Fitting an antibody to a Treponema single-stranded DNA-binding protein

A surface built from beta strands can set oily and charged side chains side by side, so a binder has to cover the first kind without leaving the second buried and unpaired. This site on the single-stranded DNA-binding protein from Treponema poses that problem, with aromatic and aliphatic residues lying among lysines, an arginine and several acids. The binder is an antibody Fv. Every structure and outcome described here comes from computation, and no affinity has been measured.

The target sequence is: MNSITLHGKLVSDAQIFLVKTSAGEIPLVTFNAQDDGLPYQKSEPLIIEVHFLKAAASHIFDYLKKDKEIVVSGFLRQKKYETLENPNQERSKYYISAEYVTLCPKYTKMEEAK

The starting design is: VH: QVQLQESGPGLVKPSETLSLTCTVSGFSISNDELHWVRQAPGKGLEWLGVIFNADLQIYNTPFTSRLTISVDTSKNQFSLKLSSVTAADTAVYYCARSSGEYFDHWGQGTLVTVSS VL: EIVLTQSPDFQSVTPKEKVTITCRASQSVSDSLHWYQQKPDQSPKLLIKHATTLVSGIPSRFSGSGSGTDFTLTINSLEAEDAATYYCQQEGPFLYTFGQGTKLEIK

Predicted starting complex, target first:
């Protein structure tokens, strides 16, 4: 069990899918979130894929556009990929399985007008 | 050895339902990502949809209302049904297994012609 | 949807020459770009995975390069058996797409 909170922005517009299961249909919103790190640290930006598989995902989807500032809370997950040729040479990708996606305020929009 | 084999009618009438089955050997369909891909004559490859772990399904957007992928774990088979077909649905239909990123095993393909 | 655009659509090529096929993605796919060969009346065959990794059993004359949006498949010394149609593919995040294909014929 782990817990992760990431404050960042969308790299591009989010996508939405309908996942069909035996138990019903659930919206899945996906996007890449970018966290630039702390200003005094010489680190590369963190870009991580976010999966928001909840009924609530459809309610916020229209706001999840490129550059939108958000806070994601959920669990860090790893998907591993194996080949039949080289089972010891795994490829893996990390993603956040989101419990909540929170939209940050838009006050900078008014300031940038002039 | 992993093998996939498509089967089903080669001819379907317009407005009817195209129905195909993929028989799988060498692995259990309960644990894999299984896909349908088609190729119209002289054209490119078109991804139709996926079923994960014998339950979760995601379809390519144009097919969401017409396409159903289902599984029969007792026979190690998964199936495709495409409703309300037209001549535009004439294609070679492939079943395939993915690693989650690329398709590492393909069936032989079966031509389905939609014609009166 | 991520659109993959291949170039050229068709190329007539001479044996032993170097052939270059390109694939451009409409947005970054990082290294998640894969190449297939398809001969007439056959299923596609994986050549290159993750932009640059040659699949076991594929001849070393095949290579892949690129990252992000611009990718290249190279055949360094073309053989007659390489006459086929070549496709690029990406998977992300849940929507698989293919390029339109590049057909190679031998002169």

Numbering runs sequentially along each chain and follows no antibody scheme. Binder residues are marked heavy or light, and residues without a chain name belong to the target. Each candidate is made from the incumbent, the best design so far.

At the start, heavy L56 and heavy I58 in CDR-H2, with light F94 and light L95 in CDR-L3, cover a hydrophobic patch formed by target F17, V19 and L28. Binder acids meet the target's basic residues: heavy E33 pairs with K79, heavy E101 with R91 and K93, light D31 with R91, and light E91 with K93.

The first candidate combines heavy Y59F, light S32E and light P93A, and predicted affinity is about the same. Light E32 replaces a hydrogen bond to target K93 with salt bridges to R91 and K93, while heavy F59 still rests on K20 and light A93 on T30. However, light E91 and light K49 lose their salt bridges, which may cancel the benefit. The starting design remains the incumbent.

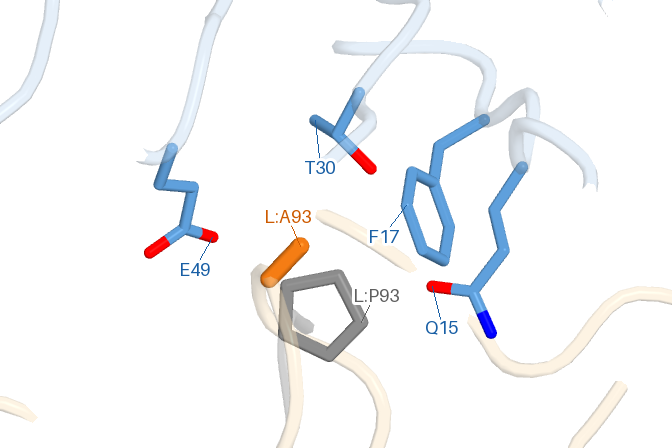
Light P93A is shown near target Q15, F17, T30 and E49, with the old side chain gray, the new one orange and the target's residues blue. In every panel, a dashed line is a polar contact in that particular model; the text goes by what most predictions agree on, which may be fewer bonds.

Heavy S99D, in CDR-H3, gives a predicted loss. The serine only grazes target Y81 and E82, whereas the aspartate lies against Y81 and pairs with R91. Nearby, heavy E101 loses its contact with Y81. Another acid may add little around an arginine that already has partners, while still costing energy to strip of water.

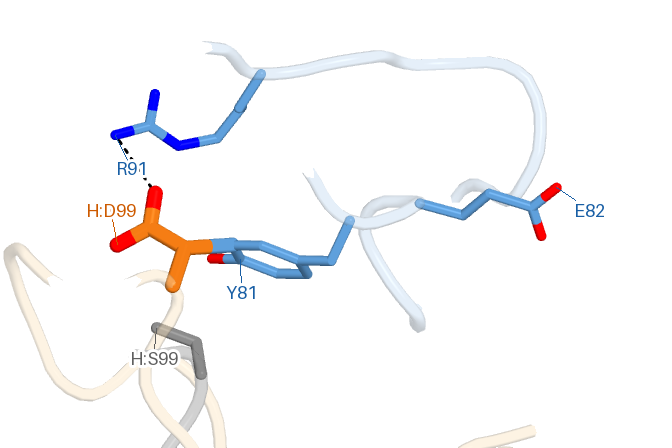
Heavy S99D is shown with target Y81, E82 and R91.

With heavy E33D, in CDR-H1, predicted affinity is higher. Shorter by one methylene, the acid keeps its salt bridge to target K79 and now also touches and hydrogen bonds to Y81. The pose shifts, bringing heavy F52 against H51, K79 and Y95 and taking heavy D55 away from T21 and S22. The shorter reach plausibly draws the binder closer to the strands. This candidate becomes the incumbent.

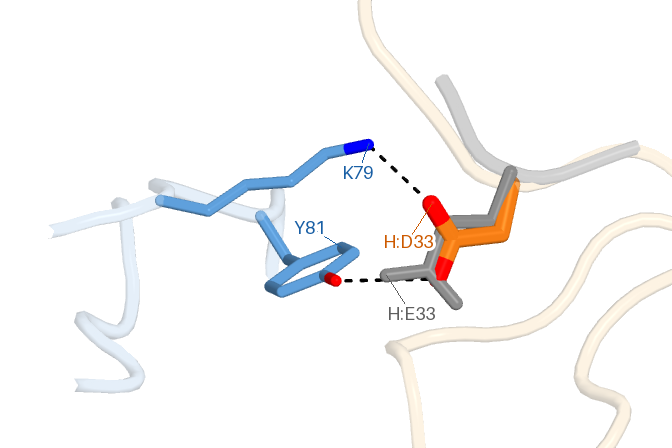
Heavy E33D is shown with target K79 and Y81, the old binder overlaid on the new pose.

Pairing heavy D32R with heavy D33S lowers predicted affinity. The arginine finds a salt bridge to target E82, but the serine holds neither K79 nor Y81. The pose shifts, heavy F52 leaves its partners, and heavy D55 returns to T21 and S22. This reversal suggests that the short acid helps set the pose, although the two mutations are not tested separately.

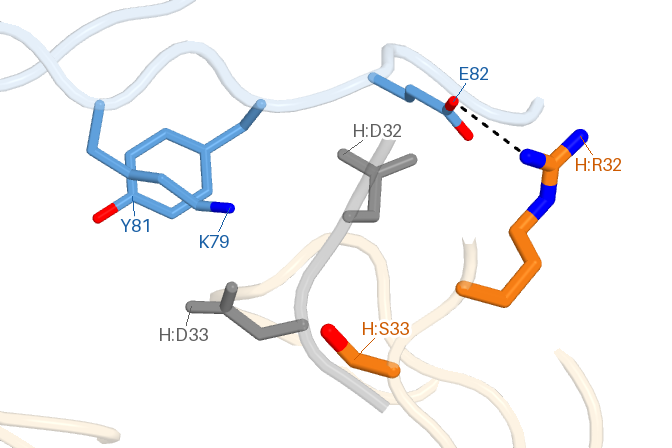
Heavy D32R and heavy D33S appear with target K79, Y81 and E82.

Heavy F52D with light F94P brings a large predicted loss. Heavy D52 trades the ring's packing for a salt bridge to target K79, and heavy D33 loses its own bridge to that lysine, so one pairing merely replaces another. Light P94 keeps F17 and T30 but no longer reaches L28 or H51. Reduced packing on both chains is a likely cost.

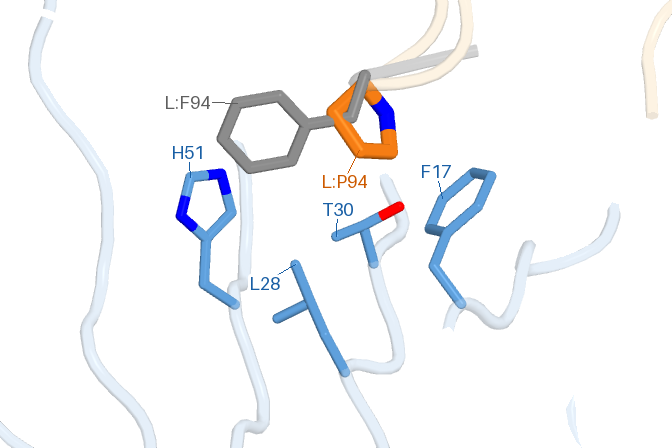
Light F94P appears with target F17, L28, T30 and H51.

The next candidate carries heavy I58W, heavy D104Y and light V55L, and its predicted affinity is far lower. In the incumbent, heavy I58 sits on target F17 and L28, heavy D104 lies against L84, and light V55 skims that same leucine. All three side chains grow, so crowding is possible, but the complex cannot be modelled reliably enough to say.

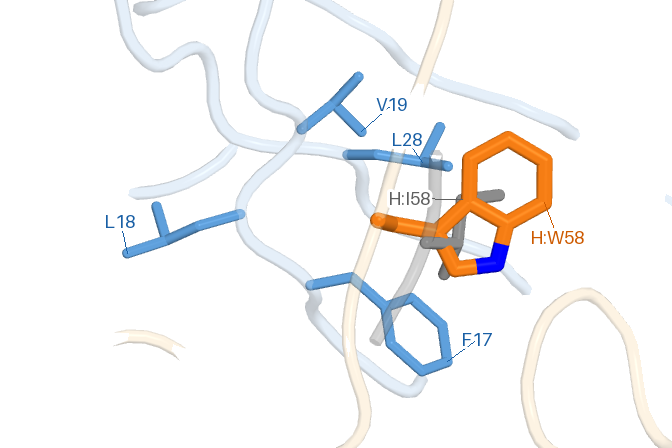
Heavy I58W is drawn with target F17, L18, V19 and L28.

Heavy I58L alone produces a large predicted loss. Leucine keeps target F17 but meets V19 in place of L28. The pose shifts, separating heavy D33 from Y81 and heavy F52 from H51. Leucine and isoleucine are equal in size and differ in where they branch, so this patch appears to select for shape as well as hydrophobicity.

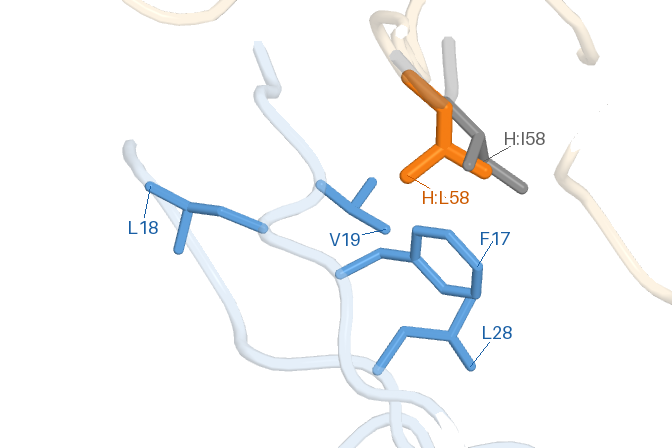
Heavy I58L is drawn with target F17, L18, V19 and L28.

When heavy G100Q joins light F94H, predicted affinity is much lower. The glycine's backbone had hydrogen bonded to target K93, and the phenylalanine had covered F17, L28, T30 and H51. A side chain in place of glycine could strain CDR-H3, and histidine is more polar than the ring it replaces. With no dependable structure, both explanations remain guesses.

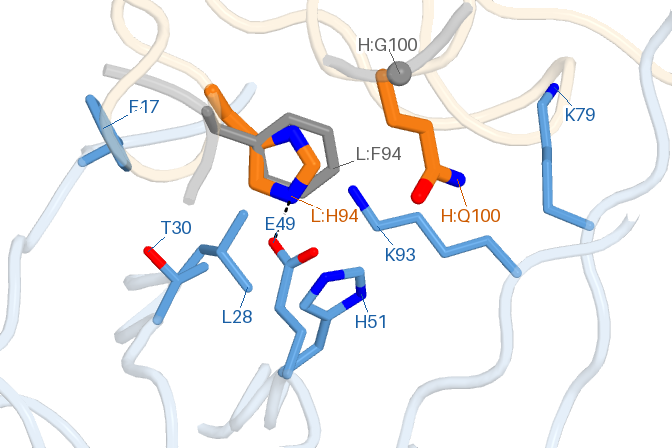
Light F94H and heavy G100Q are shown with target F17, L28, T30, E49, H51, K79 and K93.

Heavy I58V plus light S30V results in a large predicted loss. Light V30 gains packing on target I47, which the serine hardly reached. Heavy V58, one carbon smaller than isoleucine, keeps F17 but loses L28, and heavy Y102 comes off L84. The missing L28 contact echoes the leucine candidate and makes heavy position 58 the likelier culprit.

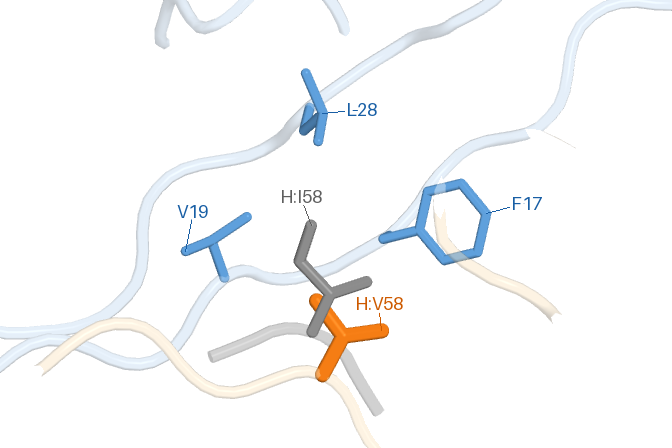
Heavy I58V is shown beside target F17, V19 and L28.

For heavy S98R with light P93D, predicted affinity is far lower. Heavy S98 only brushes target Y81 in the incumbent, but light P93 nestles against T30, F31, N32 and E49, with a backbone hydrogen bond to T30. An aspartate there might repel E49, and the arginine might crowd CDR-H3. No trustworthy pose emerges to distinguish these possibilities.

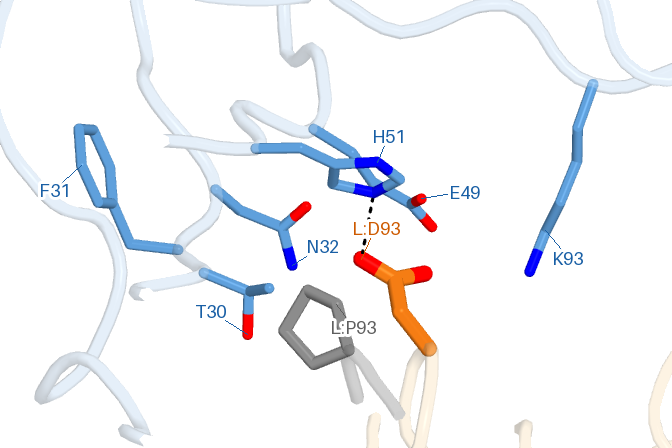
Light P93D appears with target T30, F31, N32, E49, H51 and K93.

Heavy R97L, heavy S98T and heavy Y102Q together leave predicted affinity essentially unchanged. Heavy L97 gives up a salt bridge to target E82, heavy Q102 leaves L84, and heavy T98 stays at the fringe of Y81. Light E91 regains its bridge to K93, though like charges also draw close. The contacts do not readily explain such tolerance. The incumbent still carries only heavy E33D.

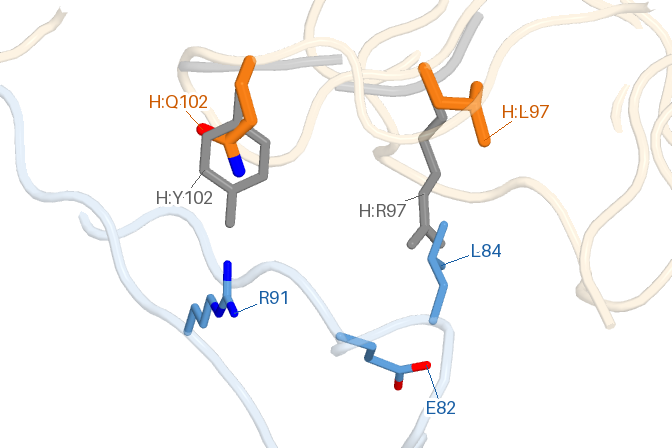
Heavy Y102Q and heavy R97L appear with target E82, L84 and R91.

Heavy S99A with light S30L yields a predicted gain. Heavy A99 exchanges a backbone hydrogen bond to target R91 for packing on Y81. In CDR-L1, light L30 spans V11 and I47, nonpolar residues that serine left largely uncovered. The added hydrophobic contact may outweigh losses elsewhere, including heavy F52 on H51, but neither mutation can be credited alone. Both pass into the new incumbent.

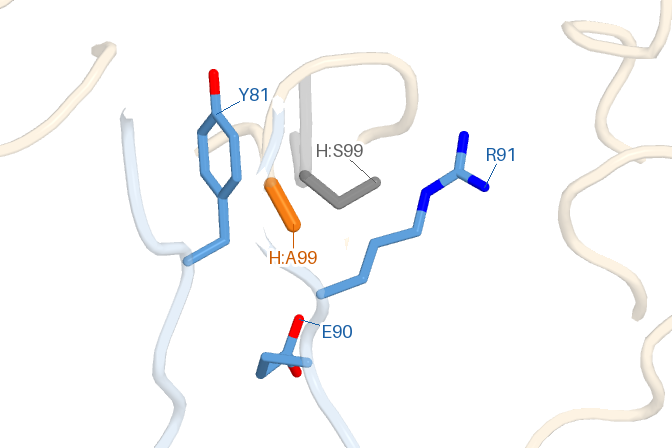
Heavy S99A is drawn with target Y81, E90 and R91.

Combining heavy D33I and heavy A99W makes predicted affinity much lower. The tryptophan spreads across target K80, Y81 and E82, but the isoleucine cannot pair with K79 and finds no lasting contact. As the pose shifts, heavy F52 and heavy N53 also lose K79. The extra aromatic surface apparently cannot compensate for the disrupted contacts around this lysine, and its bulk may help disrupt them.

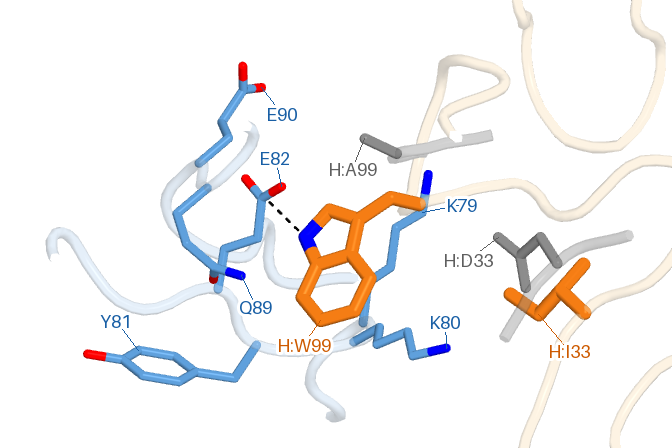
Heavy A99W and heavy D33I are drawn with target K79, K80, Y81, E82, Q89 and E90.

Light Q27M and light H50Y lead to a large predicted loss. The glutamine had hydrogen bonded to both the side chain and backbone of target D13, whereas methionine retains only packing on S12. The tyrosine leans on R91 without the hydrogen bond that histidine made. Heavy F52 and heavy N53 lose K79 as well, so the cost may extend beyond the missing local bonds.

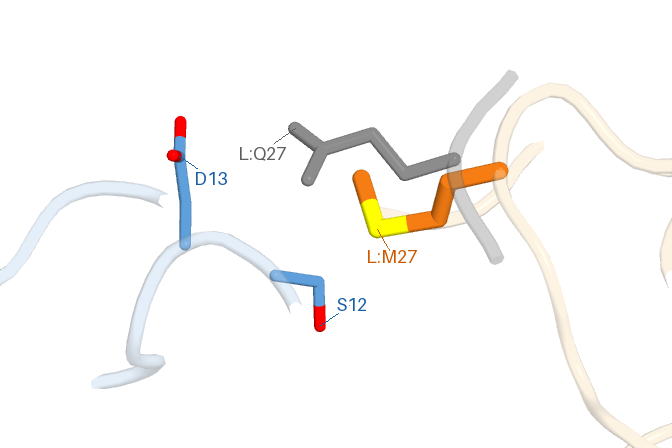
Light Q27M is shown with target S12 and D13.

With heavy Q57F, light E91Y and light F94L, predicted affinity is higher. Light E91 had paired with target K93 while sitting close to the like charge of E49. Tyrosine gives up that salt bridge and instead lies against E49 and hydrogen bonds to it. Light L94 keeps only H51 among the phenylalanine's partners, heavy F57 scarcely reaches V19, and heavy H105 gains contact with L84. Relief of repulsion is a plausible explanation, though no candidate isolates it. The incumbent takes all three mutations.

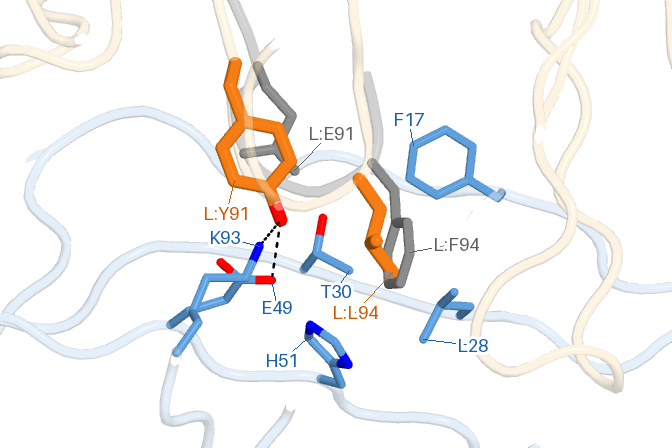
Light F94L and light E91Y are shown with target F17, L28, T30, E49, H51 and K93.

Heavy F52L with heavy N53A makes little difference to predicted affinity. The phenylalanine had rested on target H51 and Y95, and the asparagine had hydrogen bonded to K79. Neither replacement makes a lasting contact, which suggests that these interactions contribute little in this design. The incumbent stays.

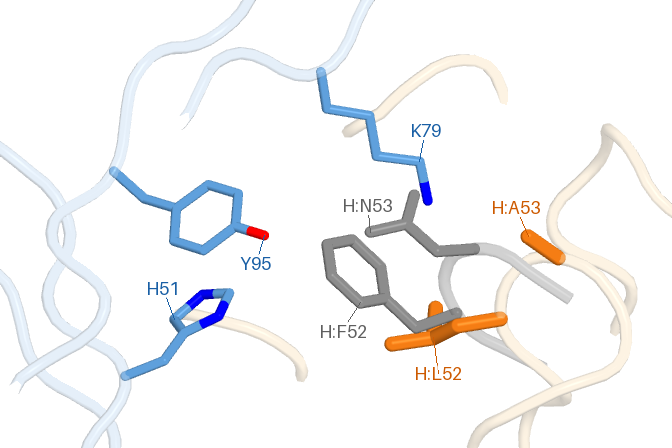
Heavy F52L and heavy N53A appear with target H51, K79 and Y95.

After heavy F52L and heavy D104V, predicted affinity is again about level. Heavy L52 lets go of target H51 and Y95, and heavy V104 loses the aspartate's contact with L84. A contact visible in a model need not contribute much to predicted affinity. Neither mutation is kept.

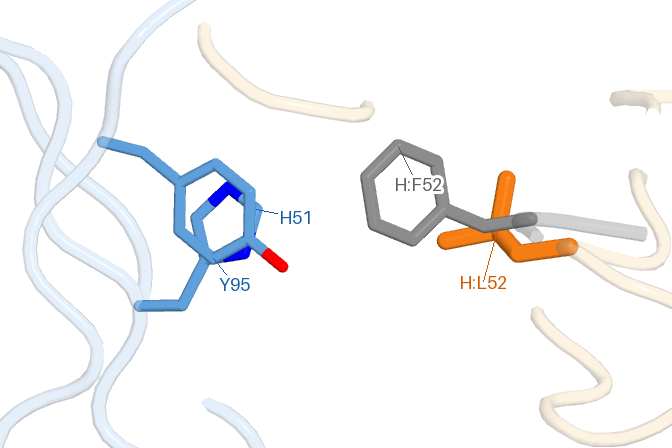
Heavy F52L appears with target H51 and Y95.

The best design overall carries heavy E33D, heavy Q57F and heavy S99A, together with light S30L, light E91Y and light F94L. Its predicted affinity is far higher than that of the starting design, and its interface is modelled with confidence.

The final design is: VH: QVQLQESGPGLVKPSETLSLTCTVSGFSISNDDLHWVRQAPGKGLEWLGVIFNADLFIYNTPFTSRLTISVDTSKNQFSLKLSSVTAADTAVYYCARSAGEYFDHWGQGTLVTVSS VL: EIVLTQSPDFQSVTPKEKVTITCRASQSVLDSLHWYQQKPDQSPKLLIKHATTLVSGIPSRFSGSGSGTDFTLTINSLEAEDAATYYCQQYGPLLYTFGQGTKLEIK

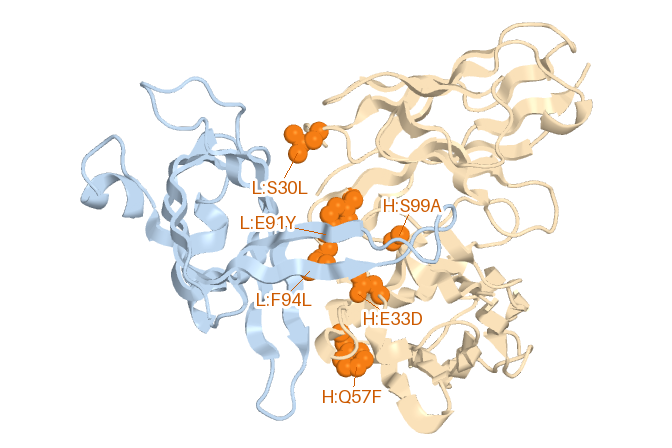
The whole final complex is shown with the target pale blue, the binder pale orange and the side chains that differ from the start as orange spheres.

Against this target, the predictions favor a short acid at heavy 33 to pair with K79, and isoleucine at heavy 58 to cover F17 and L28. These preferences have the firmest support, because single mutations test them. From combined mutations, they favor alanine at heavy 99, leucine at light 30 over V11 and I47, and a neutral hydrogen bond donor such as tyrosine at light 91 beside E49. More tentatively, they favor keeping light P93 against T30 through N32, light Q27 as a polar partner for D13, and a nonpolar side chain able to reach H51 at light 94. Leucine is tolerated at heavy 52 despite the contacts it loses.

The predictions disfavor reshaping heavy 58, removing the acid at heavy 33, and adding acids near basic residues that already have partners, which is neutral at best. Candidates with much bulkier side chains at heavy 98 through 100 also fare poorly, though each carries another mutation. Overall, the modelled site prefers closely fitted nonpolar side chains and well placed polar groups to additional salt bridges.